Q: The target is NAD(P)H-hydrate epimerase from Planctomycetota.

Target sequence: MEIRPLSRDEVRQIDNVAIEQYGITGLMLMENAGSGAARLVNEIAPAGKVAILCGKGNNAGDGYVIARHMELLDREVKLISIVDTESLTGDAKANFQIADRSKLPIIAAADRVRLAQELTSADIIVDCLLGTGATGSLRGLFADAVAIANQTDAIRIAIDVPTGIDCDTGQIMGEAFCAHETITFVAHKLAMQIPECHQTFGRIHVVGIGASKTILQRFA

Starting minibinder: MAEEVEELDRAYRRLSRRLYHAIYDLSGGDPDSPEARRLRAEFRILVRLEKRIKRRGDRPDPEEARELRRRLQRLAELLERRLRRR

In silico complex, binder last:
Amino acid sequence: MEIRPLSRDEVRQIDNVAIEQYGITGLMLMENAGSGAARLVNEIAPAGKVAILCGKGNNAGDGYVIARHMELLDREVKLISIVDTESLTGDAKANFQIADRSKLPIIAAADRVRLAQELTSADIIVDCLLGTGATGSLRGLFADAVAIANQTDAIRIAIDVPTGIDCDTGQIMGEAFCAHETITFVAHKLAMQIPECHQTFGRIHVVGIGASKTILQRFA
Amino acid sequence: MAEEVEELDRAYRRLSRRLYHAIYDLSGGDPDSPEARRLRAEFRILVRLEKRIKRRGDRPDPEEARELRRRLQRLAELLERRLRRR
Repeated sequence: MEIRPLSRDEVRQIDNVAIEQYGITGLMLMENAGSGAARLVNEIAPAGKVAILCGKGNNAGDGYVIARHMELLDREVKLISIVDTESLTGDAKANFQIADRSKLPIIAAADRVRLAQELTSADIIVDCLLGTGATGSLRGLFADAVAIANQTDAIRIAIDVPTGIDCDTGQIMGEAFCAHETITFVAHKLAMQIPECHQTFGRIHVVGIGASKTILQRFA
Repeated sequence: MAEEVEELDRAYRRLSRRLYHAIYDLSGGDPDSPEARRLRAEFRILVRLEKRIKRRGDRPDPEEARELRRRLQRLAELLERRLRRR
């Protein structure tokens, strides 16, 4: 079943209906999202060292799941957190804790110098900094991560939406992660229909998250 | 042998990045062109071989390592010839 492009609010409504009305937990949705994304990253770029940039919220949580599944696919992966991981909450915290207990390499990039060091050694950079919930301009280490990643020759893959672009309007205030590939969940986002944004999104892939058909039909 | 395996790994990773960009930049965004399909098919053979070598860990099969080197060299030469024709 193909789903029409969705707004930020419609994506949120799908998650809410799945969790509150169907009992599909946020952790179940995130596990499906990260597992599917990891398989696609592995198919898109089957060789090389993977660096996963983790910010906050569900996008960061996806990153922690992706790393675990990429290790199971025999990939060399590291996680780079640009936030204090003690500040993580909800499903993102849960999946960070799983990654930590699994002894995946998690690097705290406290400044631009450390961030540049870790990103310049990567063959593949996966953007899990900010997802559909973010608006406005990037600041601090989020802006630094995007700028540094864009200057590398790595294959750049965005999860859900490239950090720095508004998923509804396509507006970029400053710099956005310039993805070669975007792996988005459930459906295209509204901004992906805008031709001027195609250079930021790159090639777009859609991954299901396990929301049942009766949920998705409400938004068809 | 350890140094040779590390050297092969670096060459393999560099070729992977170059191949990705060549397929999507050279084909004008058509990853399904006959040329792109051929390059991807050759690279998939390399990927399977490299994974087999990694699974052997500290005891690589010398014949598999030599085959990887030959296939890396061949694919690199194919890529260079295509870039020059542009």

A: The structures and outcomes discussed here are a structural model's predictions, plausible but untested by experiment.

Q: The starting design is the first template. Its Ser16 grazes target Ala47, and its Arg17, also on helix 1, forms salt bridges with target Asp123 and Asp153. What does Ser16→Tyr/Arg17→Glu do?

A: Predicted binding is greatly reduced, and the variant has no reliable pose. Glutamate probably repels the aspartates, and tyrosine may crowd the interface, but their effects cannot be separated.

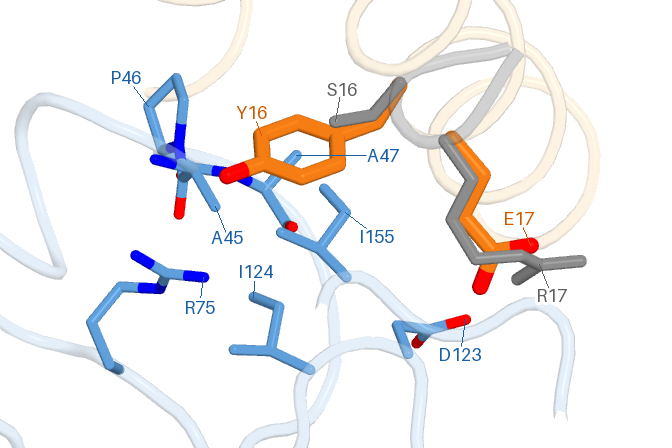
Ser16→Tyr/Arg17→Glu overlaid on the template's pose near target Ala47 and Asp123, with old side chains gray, new ones orange and target residues blue. The close-ups each come from a single predicted structure, whose polar contacts are dashed; the text counts only contacts that most of the models share.

Q: Binder Tyr24, further along helix 1, rests against target Arg203. What about Tyr24→Arg?

A: Predicted binding is improved, and this variant becomes the template. Arg24 lies against target His180 instead. Its positive charge may suit the nearby target Glu181.

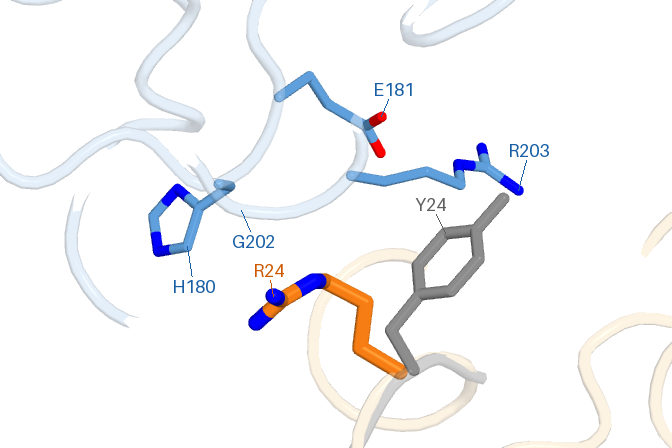
Tyr24→Arg beside target His180, Glu181 and Arg203.

Q: Binder Ser16 still grazes target Ala47, and Arg17 pairs with both target aspartates. How does Ser16→Asn/Arg17→Glu fare?

A: It brings a large predicted loss, with no dependable placement of the binder. An acid facing two acids is again a plausible cause, though asparagine may contribute.

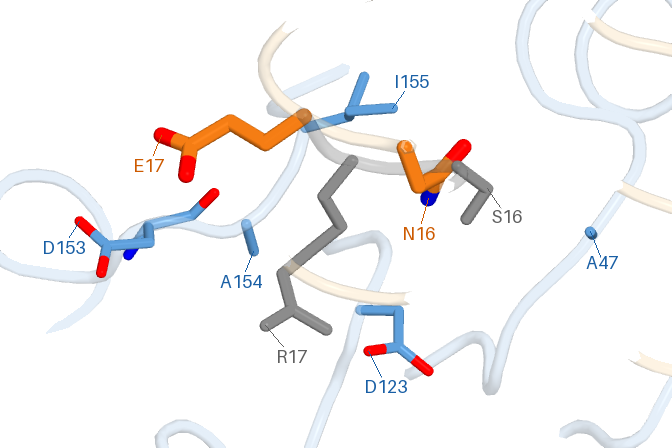
Ser16→Asn/Arg17→Glu near target Ala47, Asp123 and Asp153.

Q: And Ser16→Thr/Arg17→Gln, which puts neutral side chains at those same contacts?

A: Predicted binding falls sharply, and the pose is again uncertain. Repulsion is therefore not needed for a loss: removing the salt bridges, adding a branched side chain at 16, or both may suffice.

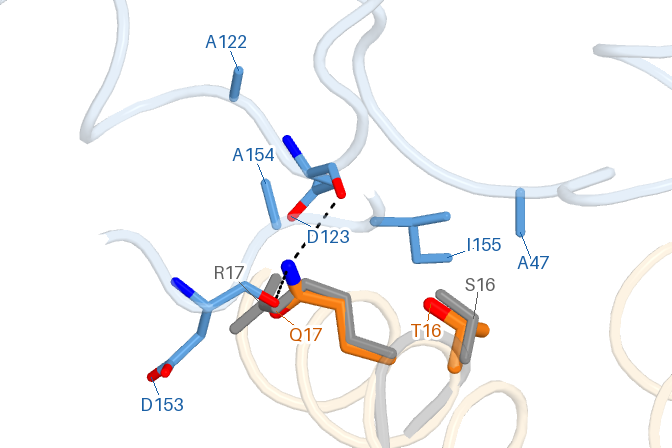
Ser16→Thr/Arg17→Gln near target Ala47, Asp123 and Asp153.

Q: What happens with Ser16→Asn alone, at the light contact with target Ala47?

A: The predicted loss is large, even though Asn16 presses against Ala47 and hydrogen-bonds to its backbone. These contacts do not explain the result. Perhaps only a small residue fits comfortably so close to the target loop.

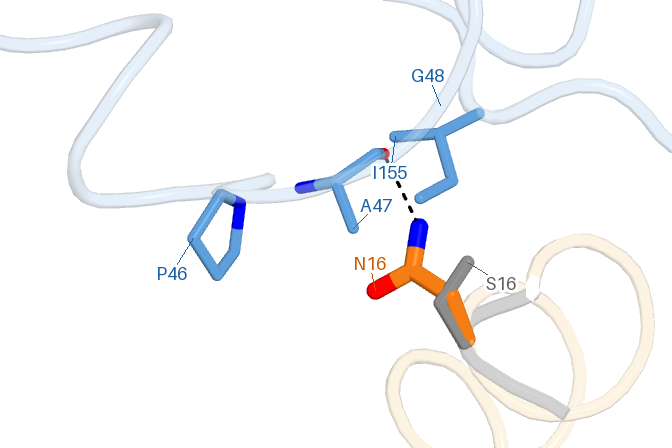
Ser16→Asn beside target Pro46, Ala47 and Gly48.

Q: Binder Tyr12 on helix 1 leans on target Ala47, while Arg44 on helix 2 has no lasting contact. What does Tyr12→His/Arg44→Gln give?

A: Greatly reduced predicted binding. His12 only brushes Ala47, and Gln44 brushes target Pro46. Elsewhere, binder Ser16 gains packing and a backbone hydrogen bond with Ala47, and binder Pro31 meets target Arg203. These additions may fail to make up for the tyrosine's packing, though neither mutation is tested alone.

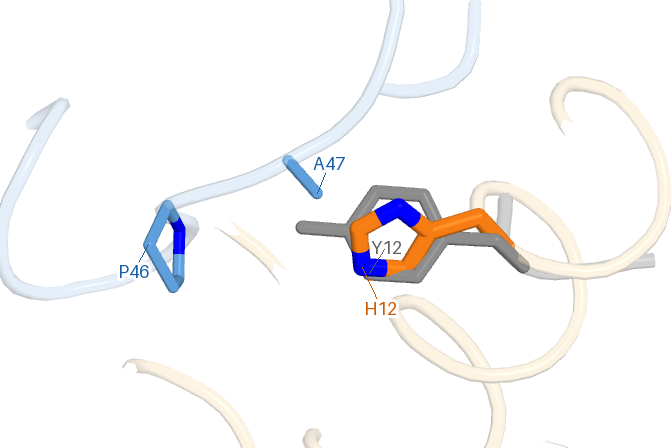
Tyr12→His beside target Pro46 and Ala47.

Q: Binder His21 hydrogen-bonds to the backbone of target Asp153 and touches target His180. Binder Val47, on helix 2, sits against target Pro46. What about His21→Val/Val47→Tyr?

A: Predicted binding drops steeply, and no convincing pose emerges. Valine's side chain cannot supply the hydrogen bond, and tyrosine may be too bulky beside the proline. Either could be responsible.

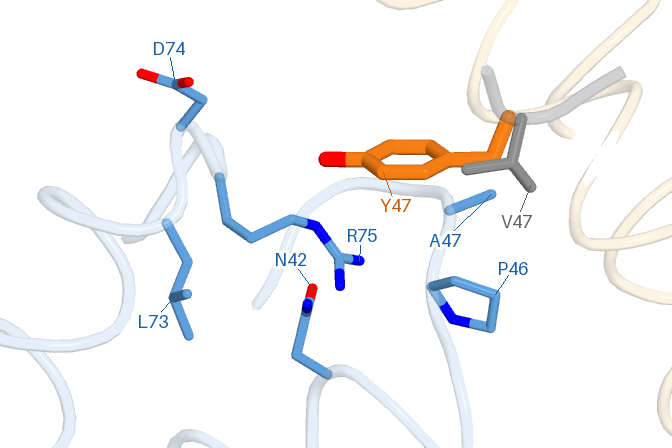
Val47→Tyr overlaid on the template's pose near target Pro46, Ala47 and Leu73.

Q: Binder Tyr20 contacts target Ile155, His180 and Glu181, with a hydrogen bond to Glu181. Phe43 on binder helix 2 covers target Pro46 and Ala47. How does Tyr20→Trp/Phe43→Tyr do?

A: There is a large predicted loss, and the binder cannot be placed reliably. Keeping both residues aromatic is apparently insufficient. Tryptophan changes the shape and removes the hydroxyl at 20, while tyrosine adds a hydroxyl beside a nonpolar patch.

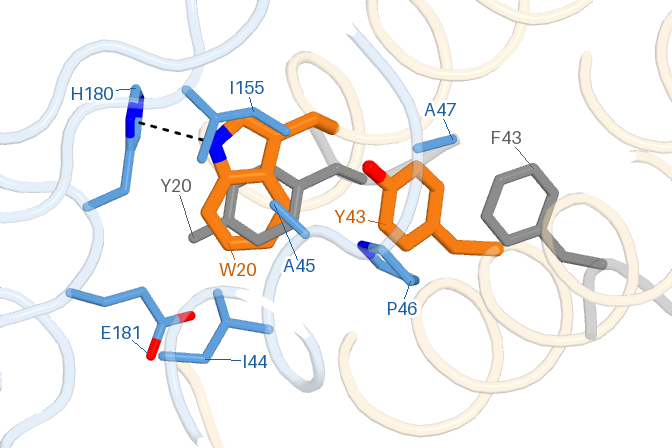
Tyr20→Trp/Phe43→Tyr with target Pro46, Ala47, Ile155, His180 and Glu181.

Q: What does Arg17→Asn alone do, given the arginine's salt bridges to target Asp123 and Asp153?

A: Predicted binding is reduced. Asn17 hydrogen-bonds to the backbone of Asp153, but both salt bridges disappear, and binder Phe43 loses its packing against target Ala47. A neutral hydrogen bond seems a poor substitute for a positive charge here.

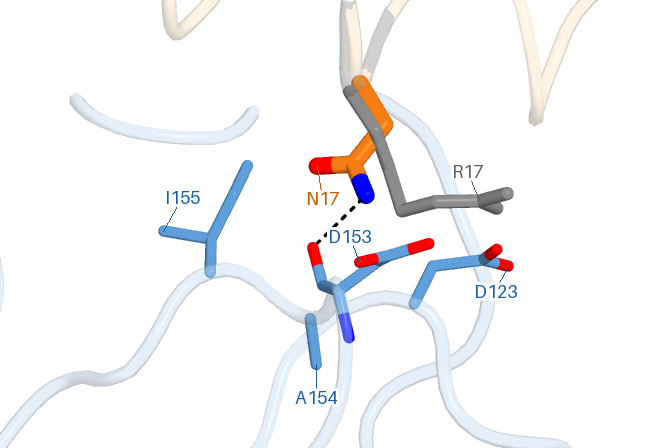
Arg17→Asn near target Asp123 and Asp153.

Q: Arg17→Lys/Val47→Thr changes that same arginine and the binder valine touching target Pro46. What follows?

A: A predicted loss. Lys17 keeps both salt bridges, whereas Thr47 has no stable contact with the target. This suggests that the more polar threonine gives up useful nonpolar packing, although this variant alone cannot assign the cause.

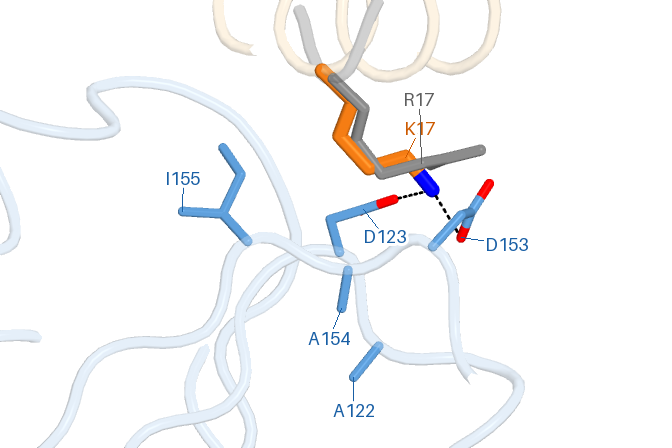
Arg17→Lys near target Asp123, Asp153 and Ile155.

Q: Arg13 on binder helix 1 lies against target Gly48, Lys49 and Asp123, forming a salt bridge with the aspartate while close to the lysine's like charge. What about Arg13→Leu/Ser16→Thr, which also replaces the serine grazing target Ala47?

A: Predicted binding is much reduced. Leu13 only skims target Ala47 and Gly48, while Thr16 settles against Ala47. Binder Arg17 loses its packing with Asp123 and its salt bridge to target Asp153, and binder His21 loses its backbone hydrogen bond to Asp153. The pair may shift how the helix sits.

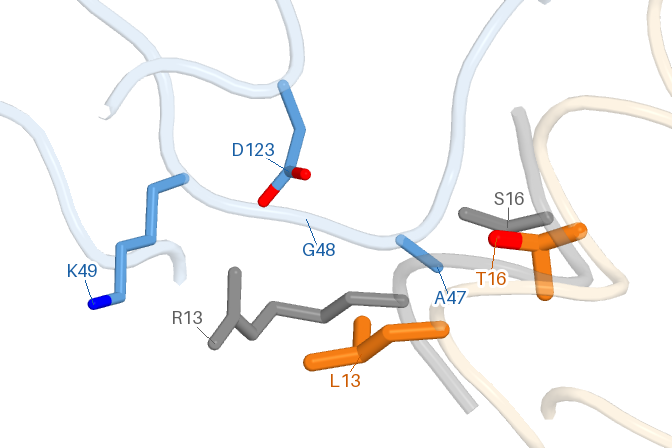
Arg13→Leu/Ser16→Thr beside target Ala47, Gly48, Lys49 and Asp123.

Q: And Arg13→Tyr, at the same contacts with target Gly48, Lys49 and Asp123?

A: Predicted binding is essentially unchanged, so the template keeps Arg13. Tyr13 touches all three plus target Ala47, which binder Phe43 no longer covers. Broad packing and relief from the like charge may offset the missing salt bridge.

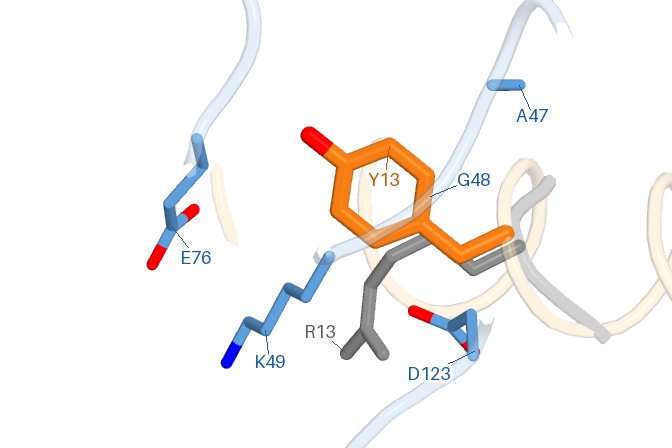
Arg13→Tyr beside target Ala47, Gly48, Lys49 and Asp123.

Q: Tyr20→Phe keeps the ring that meets target Ile155 and His180, without the hydroxyl that bonds to target Glu181. What is the result?

A: A large predicted loss, with no trustworthy pose. Since only the hydroxyl is removed, its hydrogen bond to Glu181 is probably an anchor of the interface.

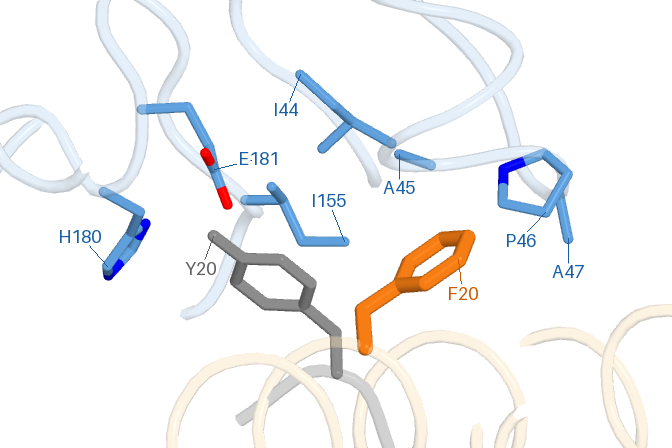
Tyr20→Phe overlaid on the template's pose near target Ile155, His180 and Glu181.

Q: Binder Arg13 pairs with target Asp123, and binder Phe43 covers target Pro46 and Ala47. How does Arg13→Leu/Phe43→Val fare?

A: Predicted binding is strongly reduced. Leu13 hardly reaches target Gly48 and Asp123, and Val43 just grazes Pro46. Binder Arg17 again loses its packing with Asp123, and binder His21 its hydrogen bond to target Asp153. Both replacements may be too short to fill their sites.

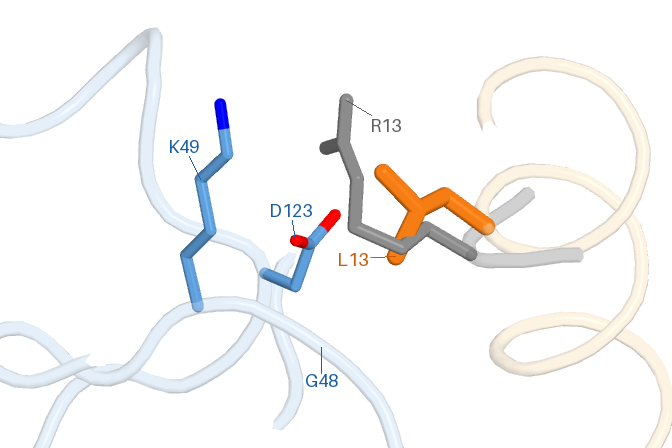
Arg13→Leu beside target Gly48, Lys49 and Asp123.

Q: Binder Arg17 bridges the two target aspartates, while Ala65 on helix 3 makes no regular target contact. What does Arg17→Lys/Ala65→Met do?

A: It gives a predicted gain, and both mutations join Arg24 in the template. Lys17 keeps both salt bridges and also touches target Ile155, while Met65 stays off the interface. Lysine may fit this site better, but it also appears in the losing variant with Thr47, so a contribution from methionine cannot be excluded.

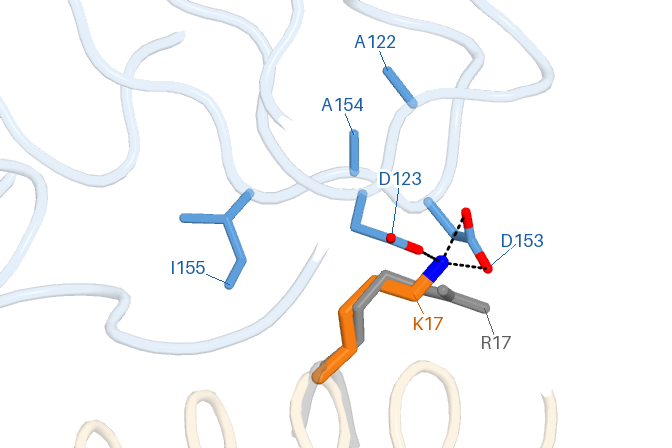
Arg17→Lys with target Asp123, Asp153 and Ile155.

Q: Val5, early in binder helix 1, has no persistent target contact. What about Val5→Ile?

A: Predicted binding stays about the same, and the template retains valine. Ile5 does not engage the target either, which probably explains why this conservative swap matters little.

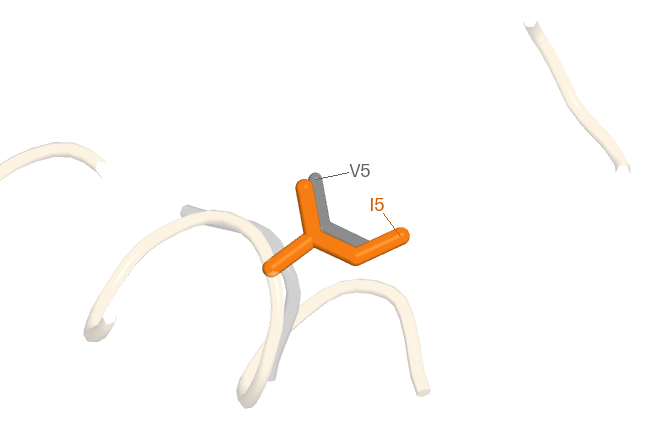
Val5→Ile, with no target residue near enough to show.

Q: Binder Phe43 rests on target Pro46 and Ala47, and Gln73 on binder helix 3 has no stable target contact. What comes of Phe43→Leu/Gln73→Glu?

A: Predicted binding is improved, making this the template. Leu43 keeps only the Pro46 contact, and Glu73 gains none, so the contacts do not explain the gain. Leucine may sit more easily on the proline, or glutamate may help balance the binder's many positive charges.

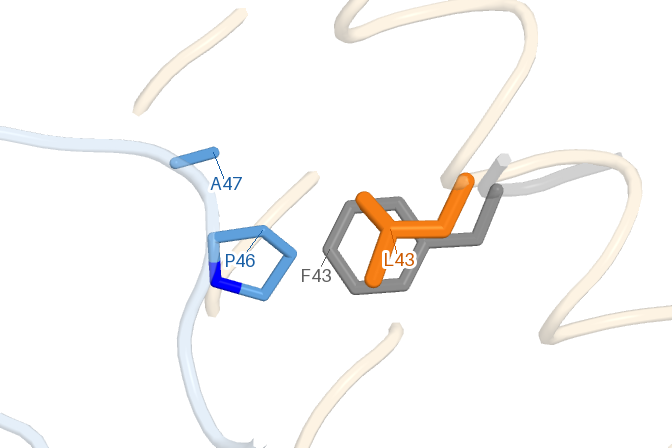
Phe43→Leu beside target Pro46 and Ala47.

Q: Which design is best overall?

A: That latest template, carrying Arg17→Lys/Tyr24→Arg/Phe43→Leu/Ala65→Met/Gln73→Glu. Its predicted binding is greatly improved over the start, and its interface is modelled with confidence. Here binder Arg24 hydrogen-bonds to the backbone of target His180 and forms a salt bridge with target Glu181, despite the like charge of target Arg203 nearby.

Final sequence: MAEEVEELDRAYRRLSKRLYHAIRDLSGGDPDSPEARRLRAELRILVRLEKRIKRRGDRPDPEEMRELRRRLERLAELLERRLRRR

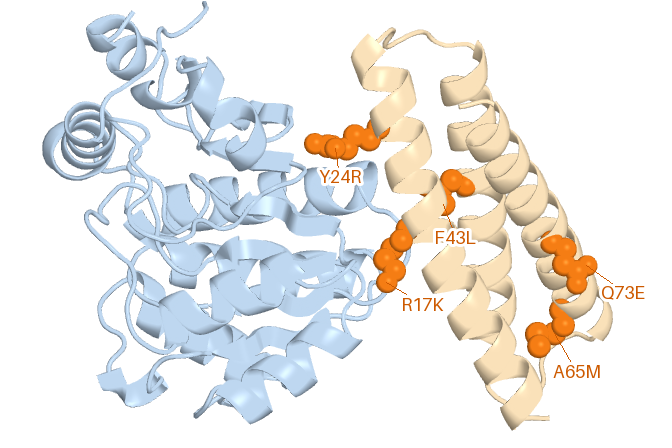
The final complex, with the target pale blue, the binder pale orange and side chains that differ from the start as orange spheres.

Q: What does this target want from a binder?

A: The predictions favor a helix 1 that complements the target's acidic residues. That means tyrosine at binder position 20, with its hydroxyl on target Glu181, and a positive side chain at 17, lysine in the best design, between target Asp123 and Asp153. Arginine is preferred to tyrosine at binder position 24, while 13 accepts either, apparently needing reach more than charge.

They also favor nonpolar contact with the target loop, from binder Leu43 and Val47 on target Pro46 and binder Tyr12 on target Ala47. Binder His21 is worth keeping against target His180, though the evidence for these four residues comes only from paired mutations. Binder position 16 is best left as a small serine.

The predictions argue against an acidic or neutral residue at binder position 17, a larger one at 16, and removing the hydroxyl at 20. Less certainly, they disfavor leucine at 13, valine at 43, and threonine or tyrosine at 47.